# Designing a minibinder for Immunity protein 61

The target is Immunity protein 61 of a polymorphic toxin system, from Labedaea rhizosphaerae.

Target sequence: MTTLNDGPLARSDLYYSDRYELRASGLFAFPDAAYNVTFVNEEGVRRCLDVMLAFPDKPATPRFVLRPEGYRDERPEWPVCTLRFDYDIEHQVAAAVMLTLDKDANTHPWMSQGTVGRDDVELTYDSWAPQERPFPPESLITIAELREVVVQWAFGDALPPAAIAWAAVDPDLVGW

Starting binder: SRKDIIKEKLEDFFDLISLVEDGDVSSISRMFKDKDGNKVVVEIEEVSPNKIKLTFTYGGKVIEVTDDEAVELVDEALS

Modelled complex:
């Protein structure tokens, strides 16, 4: 049996991607309002990020999902891939974690890998438990890299976008 | 007025409305609470080329605004 550390997950190992087109949506939960956006194209993602990242308040850790495209009542109830990220506009840093589902319904998480290298910024992949679920310093990327990750992820094949490096992480540490 | 109420509920939403009208985004929903703690949901979605639907959900009731009225409200918000 191949572990995540021994080989990359291939498109043929994924649960839903060969059978359905995927549609990306993202949730931004600010203190006063929550926004859920369903994307059509790359410009939609870029314009949405431009608006949302400019809000004065920072949202709870944004959560994006890829779901099989179809009628709401006829599609699977759960996503096949998730992306969560955190960011700090003042320091211009970010970090991301994604999870994808294989044919056996096992989750495969990856965390961003970057060269920013700061240890004075606190980012979390779960705003409900930030002290237990921090993004480590080696996961930090730039805001510009984050923007490209989200665009590539939204219109990709549920595998880690090539815009940045990724490292497999323990599935017991990261959930949906 | 009804227009004023809709405009108030869309205030922080204005930049995002154009994404739906331009076809870059197929739908956006905004959930918030009014001053009494009641959940309000506003959904904007493209129903056909150059036609949008606004759906307001308040107190468990759904109010739809479509066609010319919805276009007028969106156009006014984007001006």

Every structure and outcome here is predicted, and none comes from measurement.

## Design 1

How does the starting binder fare with aspartate in place of Leu19, in its first helix, and leucine in place of Phe32, in its first strand?

Result: It is predicted to bind much more weakly, so the start remains the running best. Asp19 forms a salt bridge with target Arg47 but lets go of target Cys48. Binder Leu16 loses its hydrophobic contacts, and Leu32 only grazes target Ala33. The new charge pair probably cannot repay the lost packing.

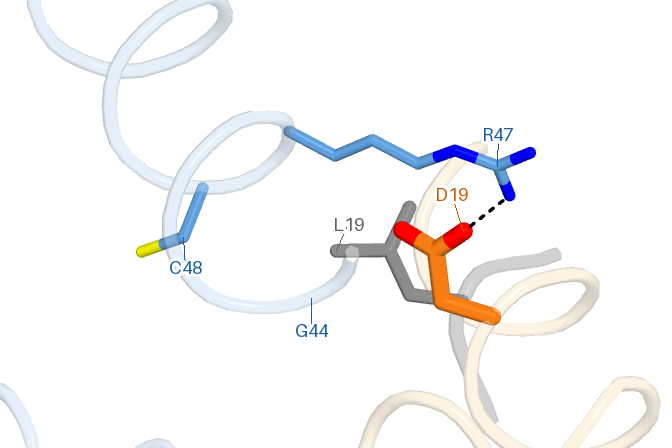
Aspartate in place of Leu19 near target Arg47 and Cys48, with the old side chain gray, the new one orange and target residues blue. Dashes in these pictures mark polar contacts in a single prediction; the text counts only contacts that most of the models share.

## Design 2

What follows from alanine in place of the binder's helical Leu16 and leucine in place of its strand residue Ile28?

Result: The design is predicted to bind more weakly. Leu16 rests against target Tyr35, Val51 and Met52, whereas alanine holds none of them. Position 28 still meets target Val37, making the shortened side chain at 16 the likelier cause.

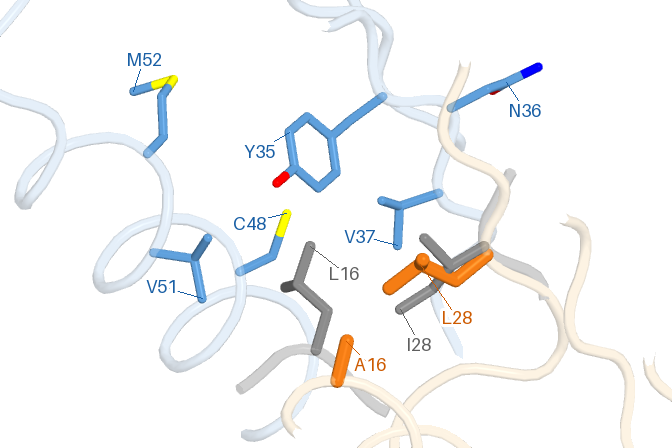
Alanine in place of Leu16 and leucine in place of Ile28, with target Tyr35, Val37, Val51 and Met52.

## Design 3

What if the binder has phenylalanine in place of Leu16, glutamate in place of Asp22 and of Met31, and alanine in place of the loop residue Asp24?

Result: This combination is expected to bind more weakly. Ala24 keeps the backbone hydrogen bond to target Val40 but gives up aspartate's contacts with target Asn41, Glu43, Gly44 and Arg47, a plausible source of the loss. Glu22 preserves its position's salt bridge to target Arg47, while Phe16 trades target Met52 for Phe28 and Val37.

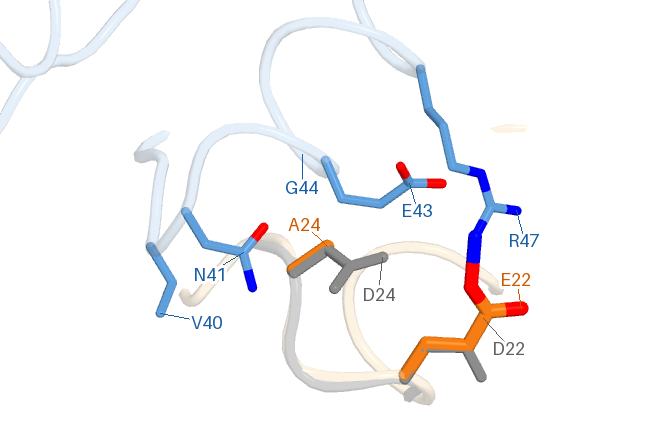
Alanine in place of Asp24 and glutamate in place of Asp22, near target Val40, Asn41 and Arg47.

## Design 4

Do valine in place of Ile28 and glutamate in place of Met31, both in the binder's first strand, matter?

Result: Predicted binding is about the same, and the running best stands. Valine still touches target Val37. Position 31 pairs with target Ala34 through its backbone, which may explain why a very different side chain is tolerated.

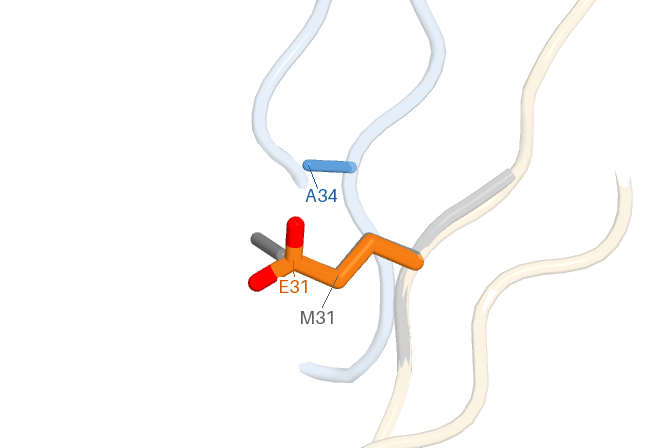
Glutamate in place of Met31 beside target Ala34.

## Design 5

How does the binder respond to valine in place of Leu16, phenylalanine in place of Leu19, asparagine in place of Ser29 and lysine in place of Met31?

Result: It is predicted to bind far more weakly. Of leucine's three target partners, the shorter Val16 retains only a faint touch on Val51. Phe19 adds target Val51 to its contacts, and both strand positions keep their backbone bonds. Poorer filling at 16 may contribute, though no replacement is isolated.

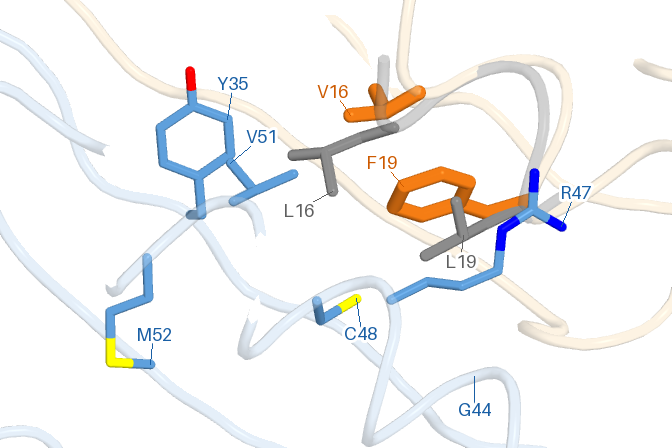
Valine in place of Leu16 and phenylalanine in place of Leu19, with target Tyr35, Arg47, Cys48, Val51 and Met52.

## Design 6

What comes of asparagine in place of Phe13, in the binder's helix, and tryptophan in place of Gly23, in its loop?

Result: The pair is predicted to bind more weakly. Asn13 loses phenylalanine's contact with target Tyr35, and Trp23, like glycine, merely brushes target Val40 and Asn41. Binder Ser18 also loses its hydrogen bond to target Arg47. The added bulk seems to buy nothing.

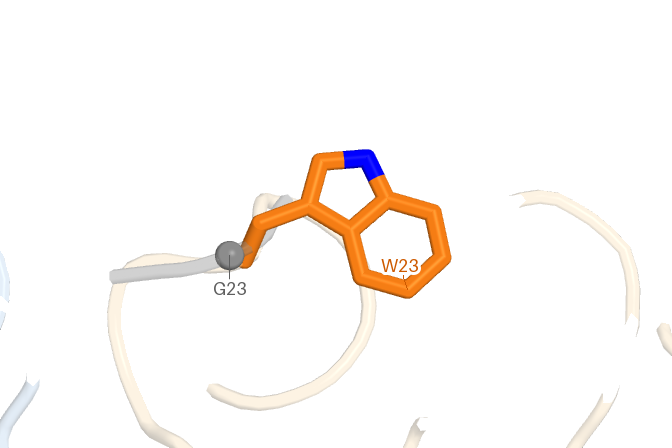
Tryptophan in place of Gly23, with no target residue near enough to draw.

## Design 7

What happens with arginine in place of Leu16 and isoleucine in place of Leu19 on the binder's helix?

Result: The design is expected to bind much more weakly. Arg16 leaves target Tyr35, Val51 and Met52 for Phe55, and Ile19 keeps target Arg47 but not Cys48. A charge probably suits this hydrophobic patch poorly, and isoleucine's branching near the backbone may limit its reach.

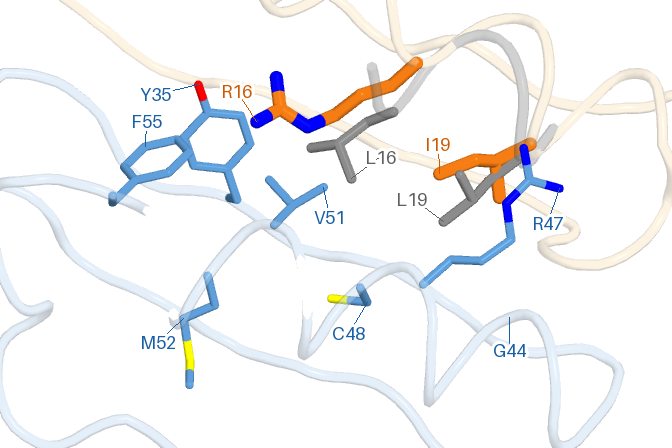
Arginine in place of Leu16 and isoleucine in place of Leu19, with target Tyr35, Arg47, Cys48, Val51 and Phe55.

## Design 8

How does the binder do with glutamine in place of Asp12, phenylalanine in place of Leu16, glutamate in place of Met31 and asparagine in place of Glu46?

Result: Predicted binding is essentially unchanged, and nothing is carried forward. Phe16 covers the same target residues as leucine, suggesting room for another large hydrophobic group. Glu31 keeps its backbone bond, and neither helical Gln12 nor Asn46, in the second strand, makes a lasting target contact.

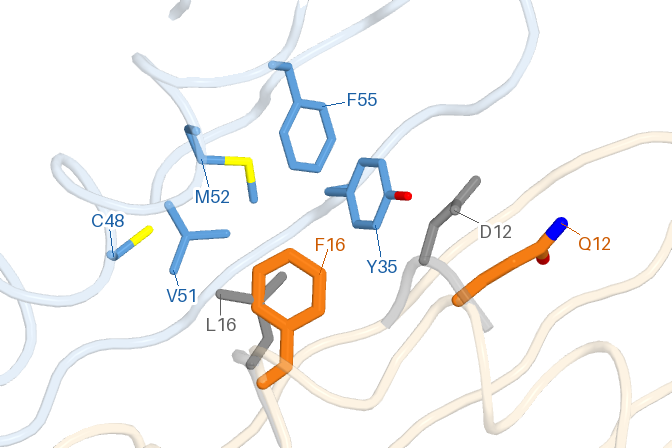
Phenylalanine in place of Leu16 and glutamine in place of Asp12, with target Tyr35, Val51, Met52 and Phe55.

## Design 9

What is the effect of tyrosine in place of Asp24, valine in place of Arg30, threonine in place of Met31 and leucine in place of Phe32, along the binder's loop and strand?

Result: The design is predicted to bind more tightly and becomes the running best, carrying all four replacements forward. Tyr24 gives up aspartate's salt bridge and its contact with target Asn41, but lies against target Glu43, Gly44 and Arg47, hydrogen bonding to the last. Val30 still touches target Tyr35, without arginine's hydrogen bond, while Leu32 hardly meets the target.

Tyrosine's broad ring may suit the surface over target Gly44, and valine and threonine generally favor strands. Several contacts disappear, however, and no single replacement can take the credit.

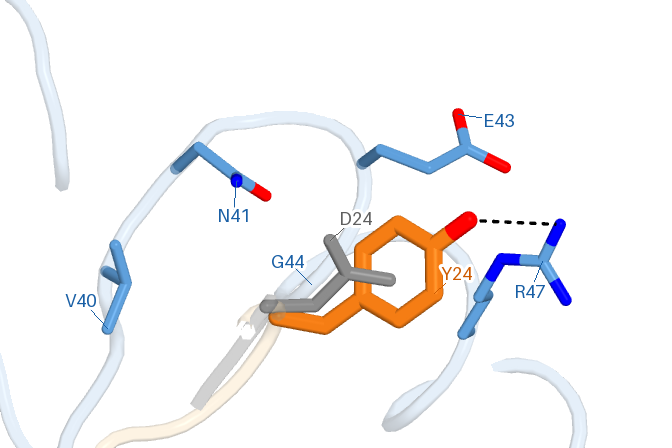
Tyrosine in place of Asp24, with target Val40, Glu43, Gly44 and Arg47.

## Design 10

How does the running best fare with methionine in place of Leu16 and tyrosine in place of Ser29?

Result: It is predicted to bind far more weakly. Met16 touches target Tyr35 and Val51 as leucine does, and Tyr29 keeps the backbone bond to target Asn36. These contacts do not explain the drop.

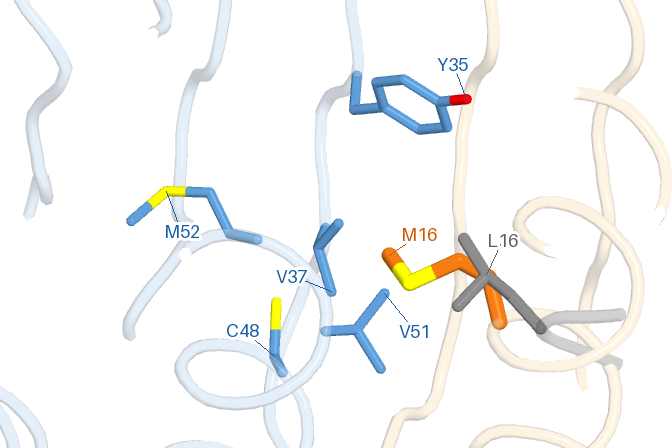
Methionine in place of Leu16, with target Tyr35, Val51 and Met52.

## Design 11

What about glutamine in place of Asp12 with methionine in place of Leu16, both on the binder's helix?

Result: This design is predicted to bind more tightly, and both replacements enter the running best. Where aspartate only skims target Tyr35, the longer Gln12 hydrogen bonds to it and leans on target Phe55. Met16 adds target Met52 to its partners. Binder Arg2 gains a salt bridge to target Asp32, and binder Lys9 meets target Phe30 and Tyr35, although binder Phe13 slips off Tyr35.

Glutamine forms no such bond in design 8, so context seems to matter. Met16 also appears in design 10, which casts suspicion on Tyr29 there.

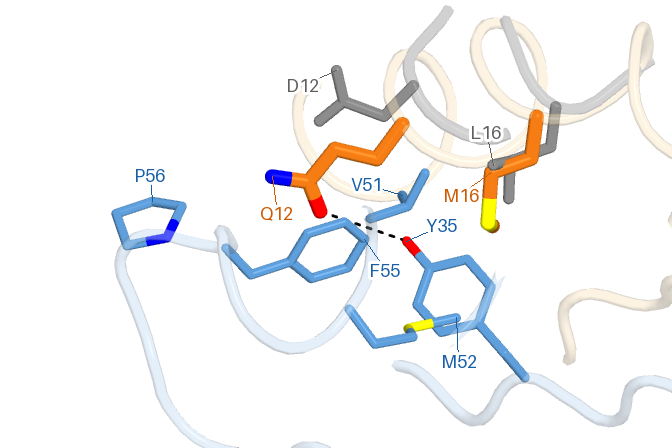
Glutamine in place of Asp12 and methionine in place of Leu16, with target Tyr35, Val51, Met52 and Phe55.

## Design 12

What do arginine in place of Ser29 and threonine in place of Val30 do to the binder's strand?

Result: The design is expected to bind much more weakly. Both positions keep their target partners, Asn36 and Tyr35, but binder Arg2 and Ile5 lose target Asp32, and binder Lys9 loses target Phe30. The replacements may disturb how the helix sits.

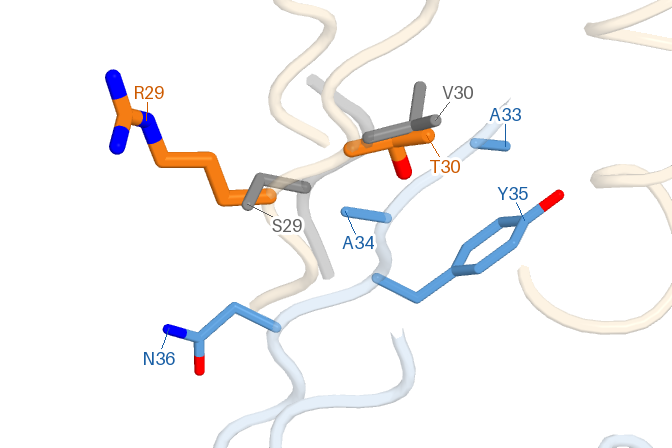
Arginine in place of Ser29 and threonine in place of Val30, with target Tyr35 and Asn36.

## Design 13

What if the binder has alanine in place of Arg2, valine in place of Ile5, phenylalanine in place of Gly23 and isoleucine in place of Leu32?

Result: It is predicted to bind far more weakly. The shortened helix residues 2 and 5 release target Asp32, and position 32 leaves target Ala33. Phe23 makes broad contact with target Val37, Phe39, Gly44, Arg47 and Cys48, but the binder docks differently, so this does not simply add to the old interface.

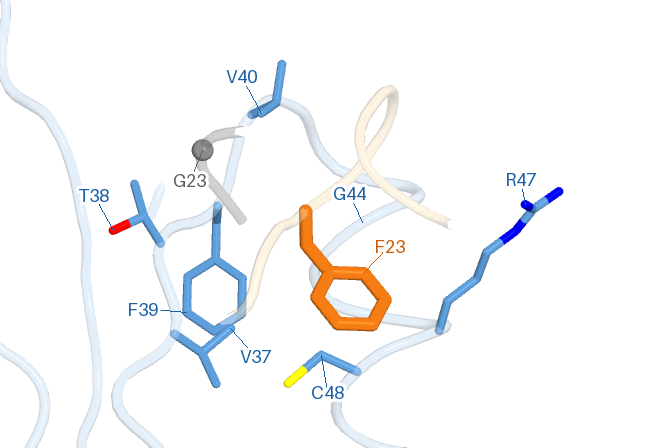
Phenylalanine in place of Gly23 near target Val37, Phe39 and Cys48, with the old binder laid onto the new pose.

## Design 14

How do asparagine in place of Gln12 and isoleucine in place of Leu19 affect the binder?

Result: It is predicted to bind much more weakly. Asn12, one carbon shorter, keeps target Phe55 but loses the hydrogen bond to target Tyr35. Ile19 again misses target Cys48, and binder Tyr24 loses its hydrogen bond to target Arg47. Even similar side chains apparently differ enough in reach to matter.

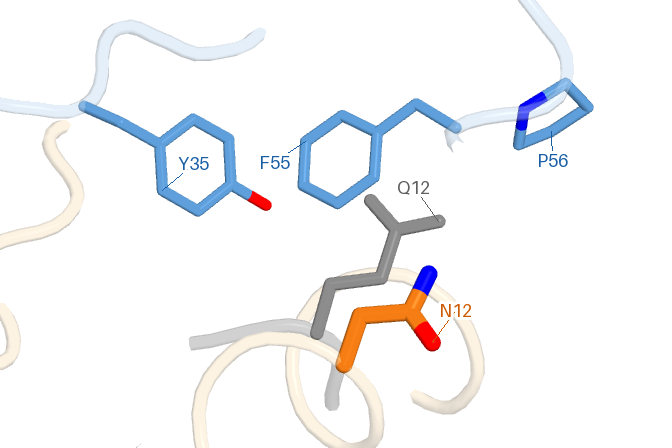
Asparagine in place of Gln12, with target Tyr35 and Phe55.

## Design 15

What follows when the binder has aspartate in place of Gln12, tyrosine in place of Leu19, threonine in place of Ser29 and tryptophan in place of Leu32?

Result: The combination is expected to bind far more weakly. Asp12 only grazes target Tyr35 and Phe55, Tyr19 misses target Cys48, and the helix loses target Asp32 and Phe30. Both strand positions keep their contacts, so the cost may lie along the helix, though Thr29 cannot be cleared.

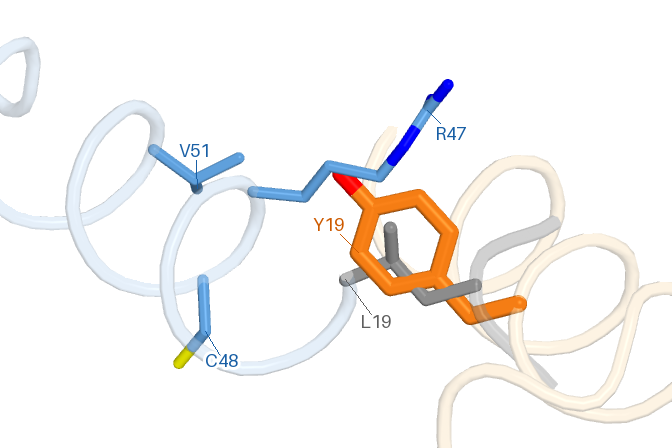
Tyrosine in place of Leu19, with target Arg47, Cys48 and Val51.

## Design 16

How does the binder fare with methionine in place of Phe13 and lysine in place of the loop residue Val25?

Result: It is predicted to bind much more weakly. Met13 settles against target Tyr35, but Lys25 abandons valine's contact with target Val37, and binder Arg2 and Ile5 lose target Asp32. A charged side chain probably fits poorly in valine's nonpolar site.

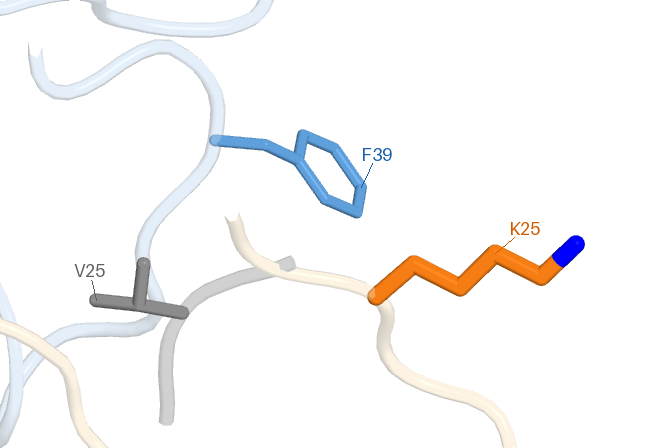
Lysine in place of Val25 near target Phe39, with the old binder laid onto the new pose.

## Design 17

What comes of lysine in place of Gln12, alanine in place of Gly23, and leucine in place of both Tyr24 and Val25 in the binder?

Result: The design is predicted to bind more weakly. Lys12 loses the hydrogen bond to target Tyr35, and Leu24 loses target Gly44 and Arg47. Ala23 changes little, while Leu25 adds target Phe39 and Gly44. That extra packing seemingly fails to offset the losses.

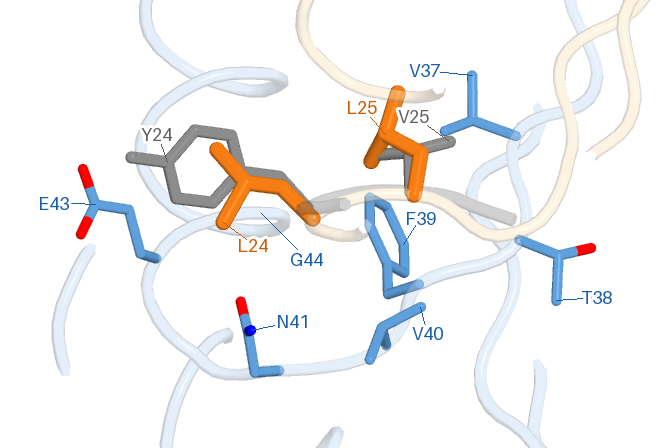
Leucine in place of Tyr24 and Val25, with target Val37, Phe39, Glu43 and Gly44.

## Design 18

What happens with isoleucine in place of both Gln12 and Val30 in the binder?

Result: Predicted binding is about the same, so the running best stays. Ile12 keeps target Phe55 but cannot hydrogen bond to target Tyr35. Ile30 adds target Ala33, and binder Phe13 returns to target Tyr35. New packing may balance the missing bond.

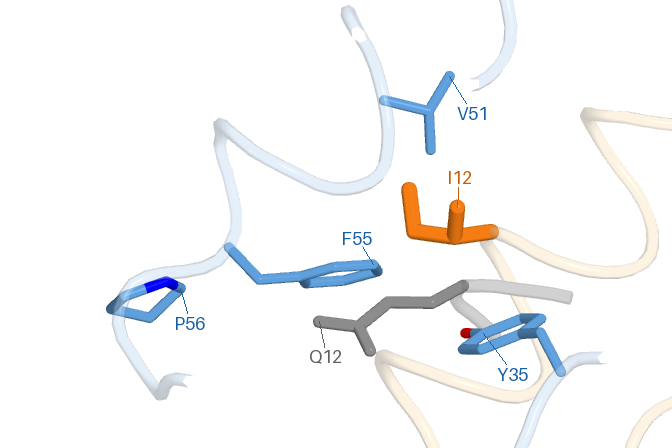
Isoleucine in place of Gln12, with target Tyr35 and Phe55.

## What this target wants from a binder

The best overall is design 11, predicted to bind far more tightly than the start. It carries Gln12, Met16, Tyr24, Val30, Thr31 and Leu32.

Final binder: SRKDIIKEKLEQFFDMISLVEDGYVSSISVTLKDKDGNKVVVEIEEVSPNKIKLTFTYGGKVIEVTDDEAVELVDEALS

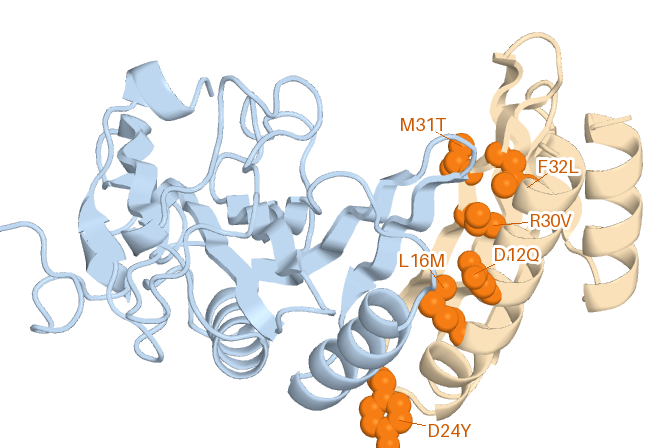
The final complex, with the target pale blue, the binder pale orange and side chains that differ from the start as orange spheres.

The predictions favor a binder strand whose positions 26, 27, 29 and 31 pair through the backbone with target Thr38, Asn36 and Ala34. Position 31 tolerates varied side chains. Serine looks safest at 29, since every design replacing it is predicted to bind much more weakly, though always alongside other replacements. Nonpolar residues at binder positions 25, 28 and 30 cover target Val37 and Tyr35.

On the binder's helix, the predictions favor methionine or another large hydrophobic residue at 16, against target Tyr35, Val51 and Met52, and leucine at 19, against target Arg47 and Cys48. Glutamine at 12 links target Tyr35 and Phe55, although isoleucine does comparably when paired with Ile30. Binder Arg2 and Ile5 hold target Asp32. In the loop, tyrosine at 24 offers both packing and a hydrogen bond to target Arg47.

The predictions argue against small or charged residues at binder position 16, a charge at 25, bulk at 23 and any of the tested alternatives to Leu19, with the caution that none of these replacements appears alone.